Substitutions in a nanobody against a Sel1 repeat family protein

A methionine on a helix, with tyrosines and phenylalanines nearby, marked the site where this nanobody was modelled against its target, a Sel1 repeat family protein from Hemiselmis. The structures, and every judgment that binding rose, fell or held steady, were computed rather than measured.

Target sequence: MAEFWLTVRDGYVGMSYNHLPLSMPEAADVAEANPNDGMAANNHAWCLFNGIGTPKQQKLALKMWRKAADKGNAGASYNLAYCYMFGIVVKQDDQMCSDFFAKYHRCRVHERQAFINNQSVLQQMEKEKEQP

Starting nanobody: EVQLVESGGGLVQAGGSLRLSCAASGSTSIRYLMRWYRQAPGKQRELVASITDLGFTRYVDSVKGRFTISRDNAENTLYLQMNSLKPEDTAVYYCWDMVVTETAKFYWGQGTQVTVSS

Predicted starting complex, target first:
Amino acid sequence: MAEFWLTVRDGYVGMSYNHLPLSMPEAADVAEANPNDGMAANNHAWCLFNGIGTPKQQKLALKMWRKAADKGNAGASYNLAYCYMFGIVVKQDDQMCSDFFAKYHRCRVHERQAFINNQSVLQQMEKEKEQP
Amino acid sequence: EVQLVESGGGLVQAGGSLRLSCAASGSTSIRYLMRWYRQAPGKQRELVASITDLGFTRYVDSVKGRFTISRDNAENTLYLQMNSLKPEDTAVYYCWDMVVTETAKFYWGQGTQVTVSS
């Protein structure tokens, strides 16, 4: 079952999807094989941004996140908001930050319900492991 | 509208600790970004720490490892735990809030004084 987790990895910036590869070149291969998959594009960009298995290519990562955000990818919208929040690669801009948080909010309405439902399933599975 | 009220400031010896609180009130469903700023006498206001609704945090280098930003979404309260305080941390500390609806609005608290003596 695919998980809808948006994750932050220790020592790395931004959100990634945990059901997809978080290592180069695997992330690049999955994104290339699935050019319309915004989650795959997000994870590829996340690796490029953080320099995982490759030198950092942060300008390219932002371009890829912008394309994914335009296609409604929530993770990419949040990652762009993060960049504007702190002026990473782009000039700090609270208005742009808030615009991307608004886009994230709209995209996340659907995913938030799926996330809540998934947490309920995970909690049930944990209870079954903790049998008296 | 949103109102932000800071508390927890005071006078402390170098090496000591303080915990600042910022109570946020007003109508909003999600606070995507909250920050602490500080302003020492005669200096420009500077960012100290930020925290998102998902718990992502960032700190200015001078406070990394000493300060911890956190939030309690149920109580709409922002915190700053300040450990190993130094005289250069002396400033008025301000809470800052980003409220996103159709447009962005930004709100400032009135500030709380922190004084660290040698």

Numbering runs sequentially along each chain, with no antibody scheme. At the start, CDR1 touched the target's Met85, Phe101, Tyr104 and His105. CDR2 lay against target Val8, Tyr78, Met85 and Phe86, while CDR3 followed the target helix from Asp94 to Ala102. Each design was made from the best so far, the incumbent.

Changing Thr52 to Arg in CDR2 rendered the binder far less sticky in the prediction. The threonine had hydrogen-bonded to target Tyr78 and rested against Met85. The variant could not be placed reliably, perhaps because a long, charged side chain did not fit among these largely hydrophobic neighbors.

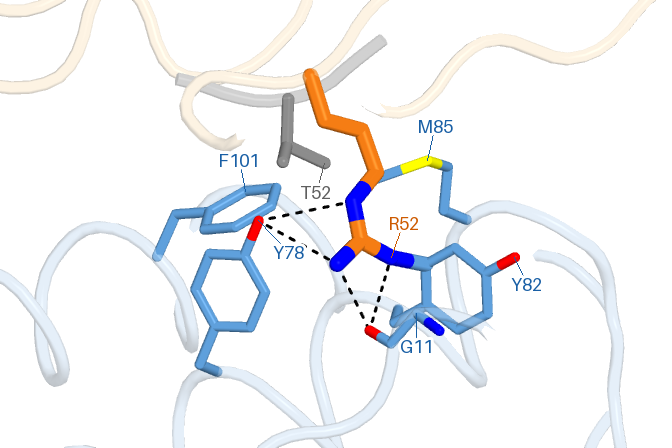
Thr52 to Arg near target Tyr78, Tyr82 and Met85, with the old side chain gray, the new one orange and target residues blue. Each close-up shows one of several predicted models, with close polar atoms joined by dashes; the text goes by what most predictions agree on, which may be fewer bonds.

In the modelled complex, the Ile30 to Thr variant bound about as favorably as the incumbent. This CDR1 isoleucine had leaned on target His105, which threonine only grazed, so that packing seemed to matter little. The starting design stayed.

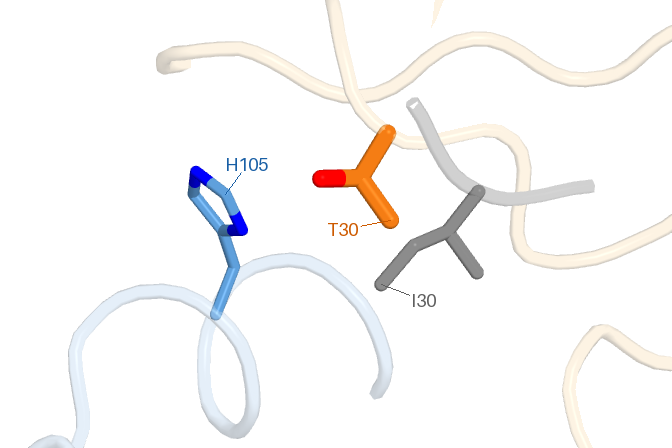
Ile30 to Thr beside target His105.

Taken together, Tyr32 to Phe in CDR1 and Leu54 to Ser in CDR2 were predicted to disfavor binding strongly. Tyr32 had lain against target Phe101, Tyr104 and His105, hydrogen-bonding to the histidine, while Leu54 had covered target Tyr78. The pair removed both a tyrosine hydroxyl and a hydrophobic side chain and gave no dependable pose. Neither could be blamed alone.

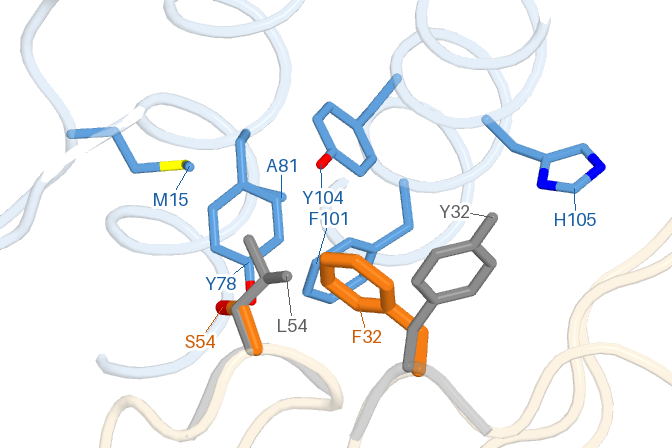
Tyr32 to Phe and Leu54 to Ser, overlaid on the earlier pose, with target Tyr78, Phe101, Tyr104 and His105.

With Leu33 to Phe in CDR1 and Arg58 to Gln in CDR2, predicted affinity went down. Leu33 had contacted target Met85, and Arg58 target Phe86. The variant's placement was uncertain, leaving crowding by the ring and the shorter reach of glutamine as possible causes.

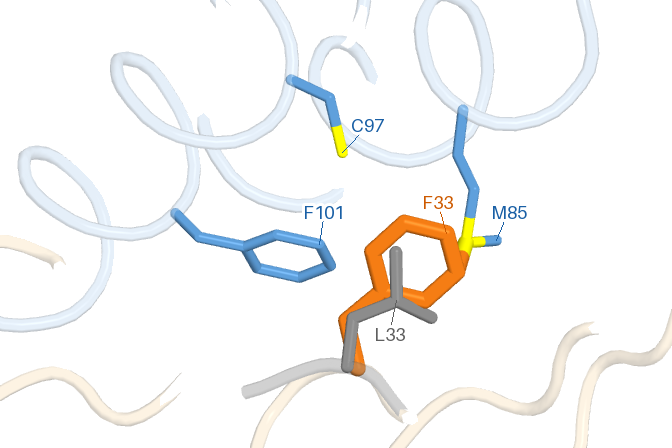
Leu33 to Phe among target Met85, Cys97 and Phe101.

The computed effect of Met98 to Thr in CDR3 was a large reduction in binding. Methionine had nestled against the target's Ser98 and Phe101. Threonine, shorter and more polar, probably could not fill that space, and no convincing complex emerged.

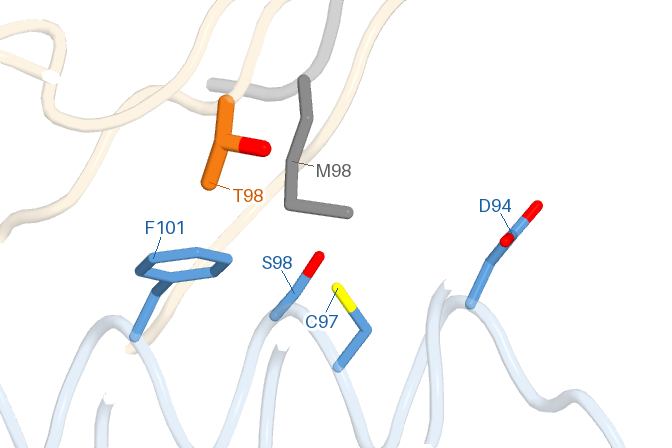
Met98 to Thr facing target Asp94, Cys97, Ser98 and Phe101.

Next came Ala104 to Gly in CDR3, giving a tighter predicted binder that became the incumbent. Alanine had pressed on target Ser98, whereas glycine hardly reached it. Elsewhere, binder Thr52 gained packing against target Tyr82 and lost its hydrogen bond to Tyr78, and binder Ser50 left target Phe86. Removing the methyl group may have let the nanobody settle differently on the helices.

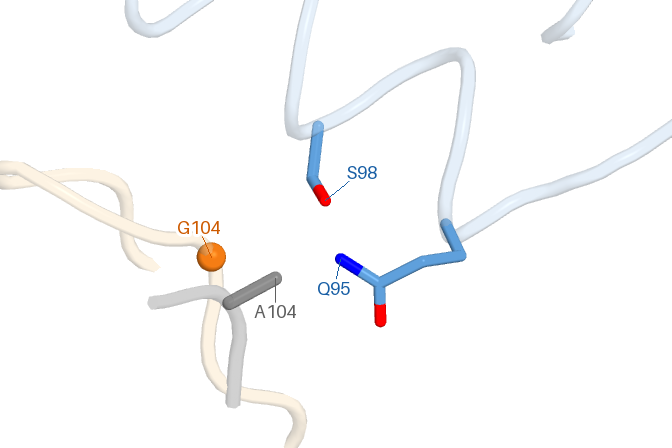
Ala104 to Gly beside target Gln95 and Ser98.

Combining Ile30 to Leu in CDR1 with Thr101 to Val in CDR3 made the modelled binder stickier, and both were carried forward. Position 30 only brushed target His105 before and after, and the valine kept threonine's faint contact with target Ala102 while also skimming His105. Binder Met98 picked up target Asp94, and binder Phe56 lost target Val8. These small changes neither explained the gain well nor singled out one substitution.

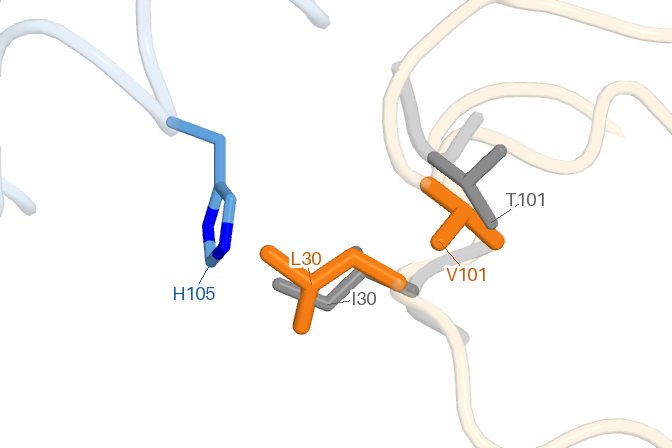
Ile30 to Leu and Thr101 to Val around target His105.

The Asp53 to Ile variant, in CDR2, was computed to bind far less favorably than the incumbent. Aspartate had hydrogen-bonded to target Tyr78 and Tyr82, but isoleucine found no lasting partner. The pose shifted, costing binder Thr52 its hydrogen bond and Leu54 its packing with target Tyr82. New hydrogen bonds from binder Tyr32 to target His105 and binder Arg35 to the target's Met85 backbone evidently did not compensate.

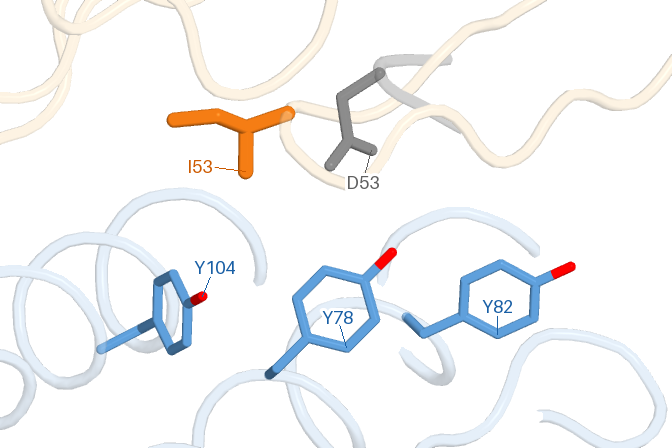
Asp53 to Ile with target Tyr78, Tyr82 and Tyr104.

On its own, reverting Gly104 to Ala was predicted to disfavor binding heavily. Packing against target Ser98 returned and the nanobody moved. Binder Thr52 and Asp53 lost their hydrogen bonds to target Tyr82, with Thr52 switching back to target Tyr78. This suggested that a methyl group in CDR3 could alter how CDR2 was seated. Glycine stayed.

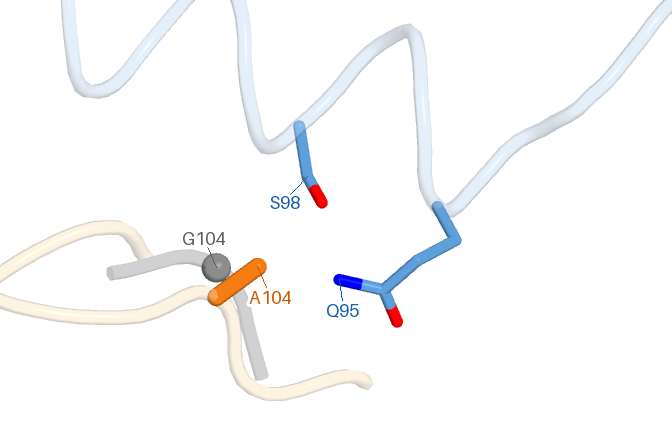
Gly104 to Ala beside target Gln95 and Ser98.

Predicted affinity for Phe56 to Ile in CDR2 went up, making this design the incumbent. The ring had rested on target Tyr82, whereas isoleucine made only glancing contact with Tyr82 and Phe86. A smaller side chain may have been easier to accommodate, but the contacts alone did not account for the gain.

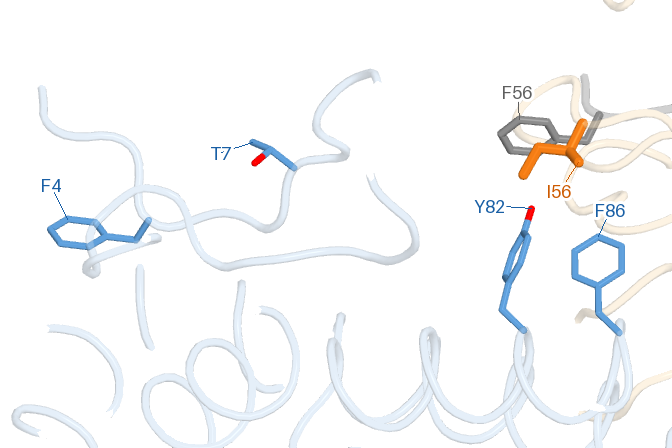
Phe56 to Ile near target Phe4, Thr7, Tyr82 and Phe86.

Judged against the incumbent, Met98 to Leu reduced computed binding. Methionine had spanned target Asp94, Cys97, Ser98 and Phe101, and leucine kept only Ser98 and Phe101. Hydrophobicity alone seemed insufficient without the reach of a flexible, unbranched chain.

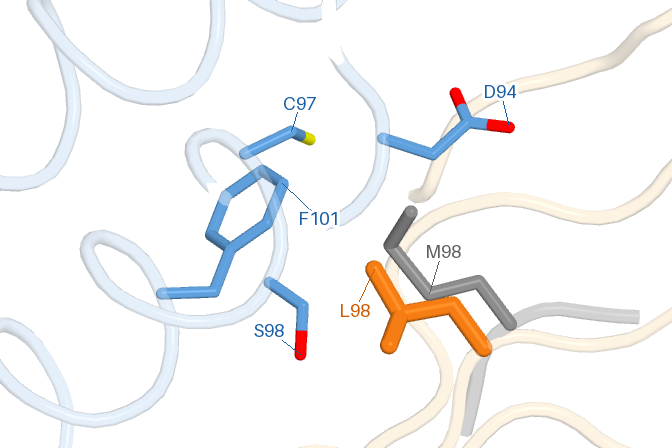
Met98 to Leu facing target Asp94, Cys97, Ser98 and Phe101.

Asp53 to Ile came up again, now alongside binder Ile56, and gave a far looser predicted binder. The hydrogen bonds to target Tyr78 and Tyr82 vanished with nothing steady in their place. Binder Thr52 again lost its hydrogen bond to target Tyr82, Leu54 its packing there, and Met98 its contact with target Asp94. The carboxylate probably helped hold the loop against the tyrosines.

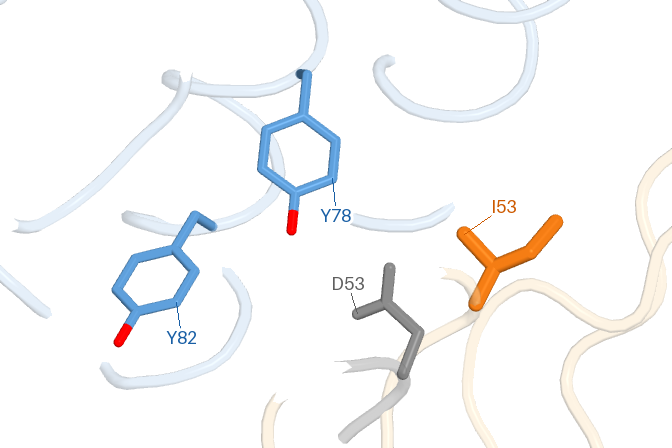
Asp53 to Ile with target Tyr78 and Tyr82.

Changing Thr52 to Phe left the modelled binder much less sticky. By now threonine hydrogen-bonded to target Tyr82 and was tucked against Tyr82, Met85 and Phe86. The variant had no trustworthy pose, consistent with a space too small for a ring.

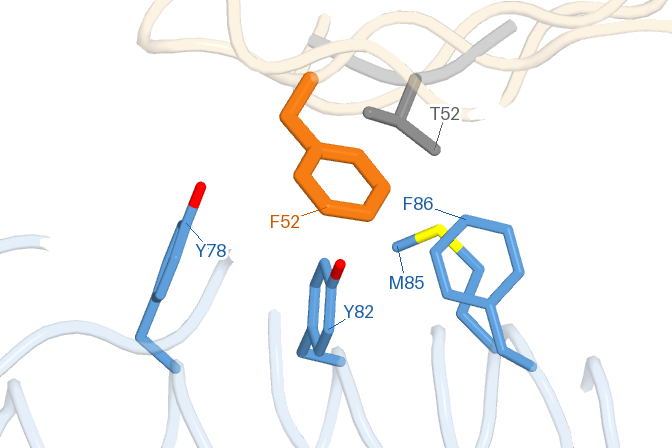
Thr52 to Phe among target Tyr78, Tyr82, Met85 and Phe86.

In the calculations, the Thr52 to Ile variant bound far less favorably than the incumbent. Isoleucine still touched target Tyr82 and Met85, but lost the hydrogen bond and the Phe86 contact. Target Tyr82 also lost its bond to binder Asp53 and its packing with Leu54, though binder Ile56 now leaned on it. Since isoleucine shares threonine's branching, the hydroxyl, the smaller size or both likely mattered.

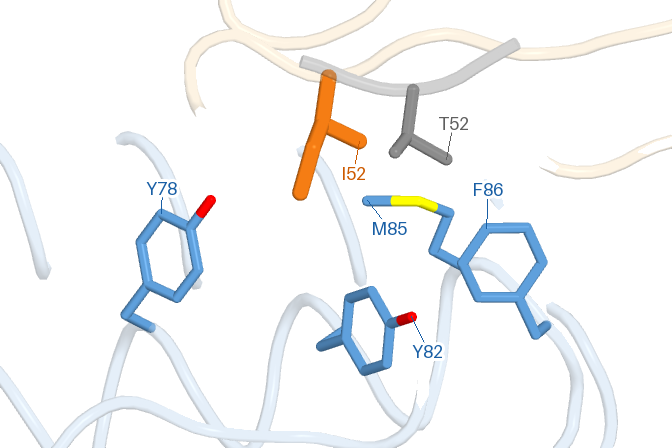
Thr52 to Ile among target Tyr78, Tyr82, Met85 and Phe86.

The predicted effect of Met98 to Ala was a steep drop in binding. No reliable arrangement was found, and a methyl group presumably could not cover the target helix from Asp94 to Phe101. That fitted the earlier results, in which threonine cost much and leucine less.

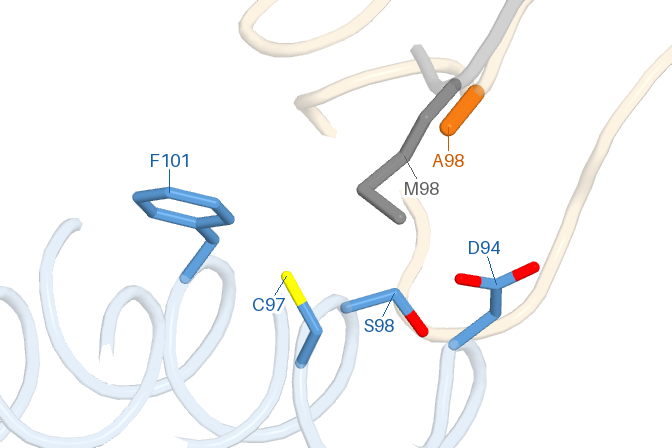
Met98 to Ala, overlaid on the earlier pose, with target Asp94, Cys97, Ser98 and Phe101.

Leu33 to Pro and Gly104 to Ser were evaluated together, and the result was a much looser computed binder. Leu33 had sat against target Met85, and Gly104 had just skimmed target Ser98, but the variant's contacts were uncertain. Proline may have distorted CDR1, or serine may have restored unwelcome bulk. Their effects could not be separated.

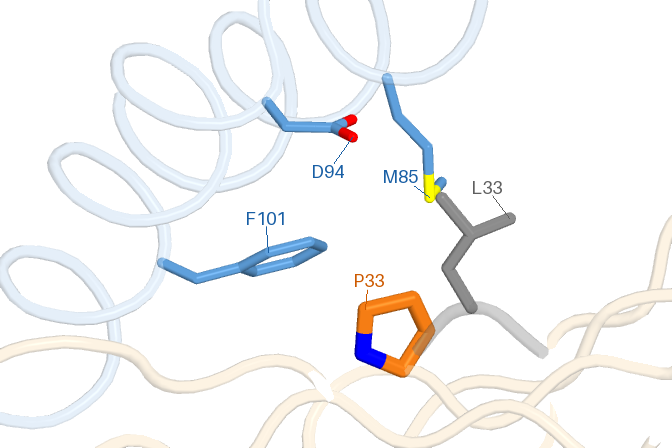
Leu33 to Pro near target Met85, Asp94 and Phe101.

Changing Tyr32 to Ser made the binder far less sticky in the model. Serine kept the contact with target Phe101 and added a hydrogen bond to His105, but the pose shifted. Despite new contacts, including a hydrogen bond from binder Thr103 to target Ser98, binder Thr52 came away from target Tyr82 and binder Asp53 lost its bond to target Tyr78. The tyrosine may have propped the nanobody in an orientation that suited CDR2.

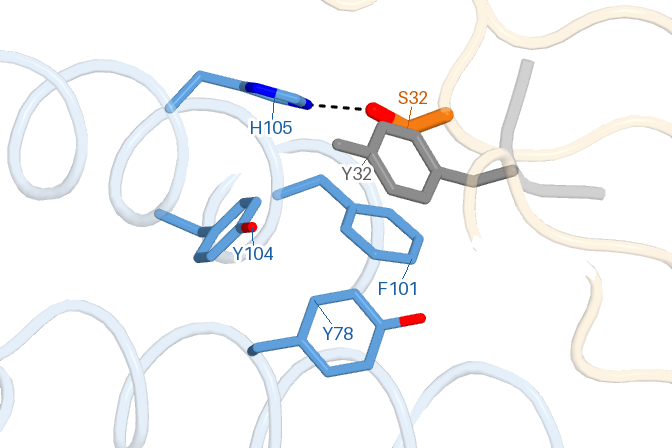
Tyr32 to Ser with target Tyr78, Phe101, Tyr104 and His105.

The best design overall carried Ile30 to Leu, Phe56 to Ile, Thr101 to Val and Ala104 to Gly. It was predicted to bind far better than the start, although confidence in its modelled interface was only moderate.

Final nanobody: EVQLVESGGGLVQAGGSLRLSCAASGSTSLRYLMRWYRQAPGKQRELVASITDLGITRYVDSVKGRFTISRDNAENTLYLQMNSLKPEDTAVYYCWDMVVVETGKFYWGQGTQVTVSS

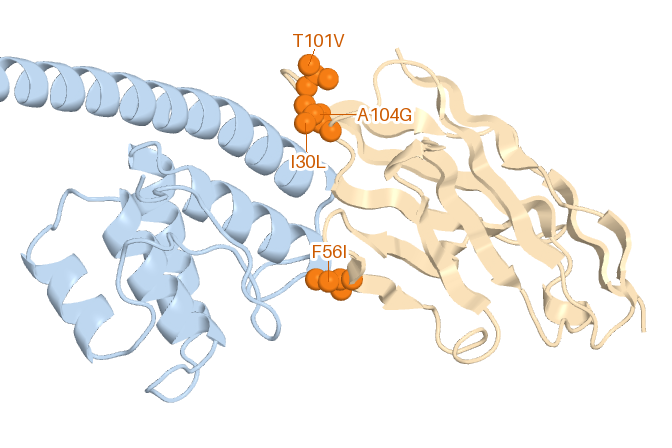
The final complex, with the target pale blue, the binder pale orange and side chains that differ from the start as orange spheres.

For this target, the predictions favored hydrogen-bonding partners for its tyrosines, surrounded by hydrophobic packing. On the binder, that meant a small, hydroxyl-bearing Thr52 against target Tyr82, Met85 and Phe86, and the Asp53 carboxylate bridging target Tyr78 and Tyr82. They also favored a long, flexible binder Met98 along the helix bearing target Phe101, with binder Tyr32 against that same ring. Binder Leu33, Leu54 and Arg58 added packing but were changed only in pairs, and the salt bridge from binder Arg35 to target Asp94 went untested.

At the binder's lighter contacts, the predictions preferred glycine at 104 and isoleucine over phenylalanine at 56, with Leu30 and Val101 supported only together. They argued against enlarging 52 or 104, making 53 hydrophobic, or shortening 32 or 98. New hydrogen bonds elsewhere did not rescue predicted binding when CDR2 lost its hold on target Tyr82.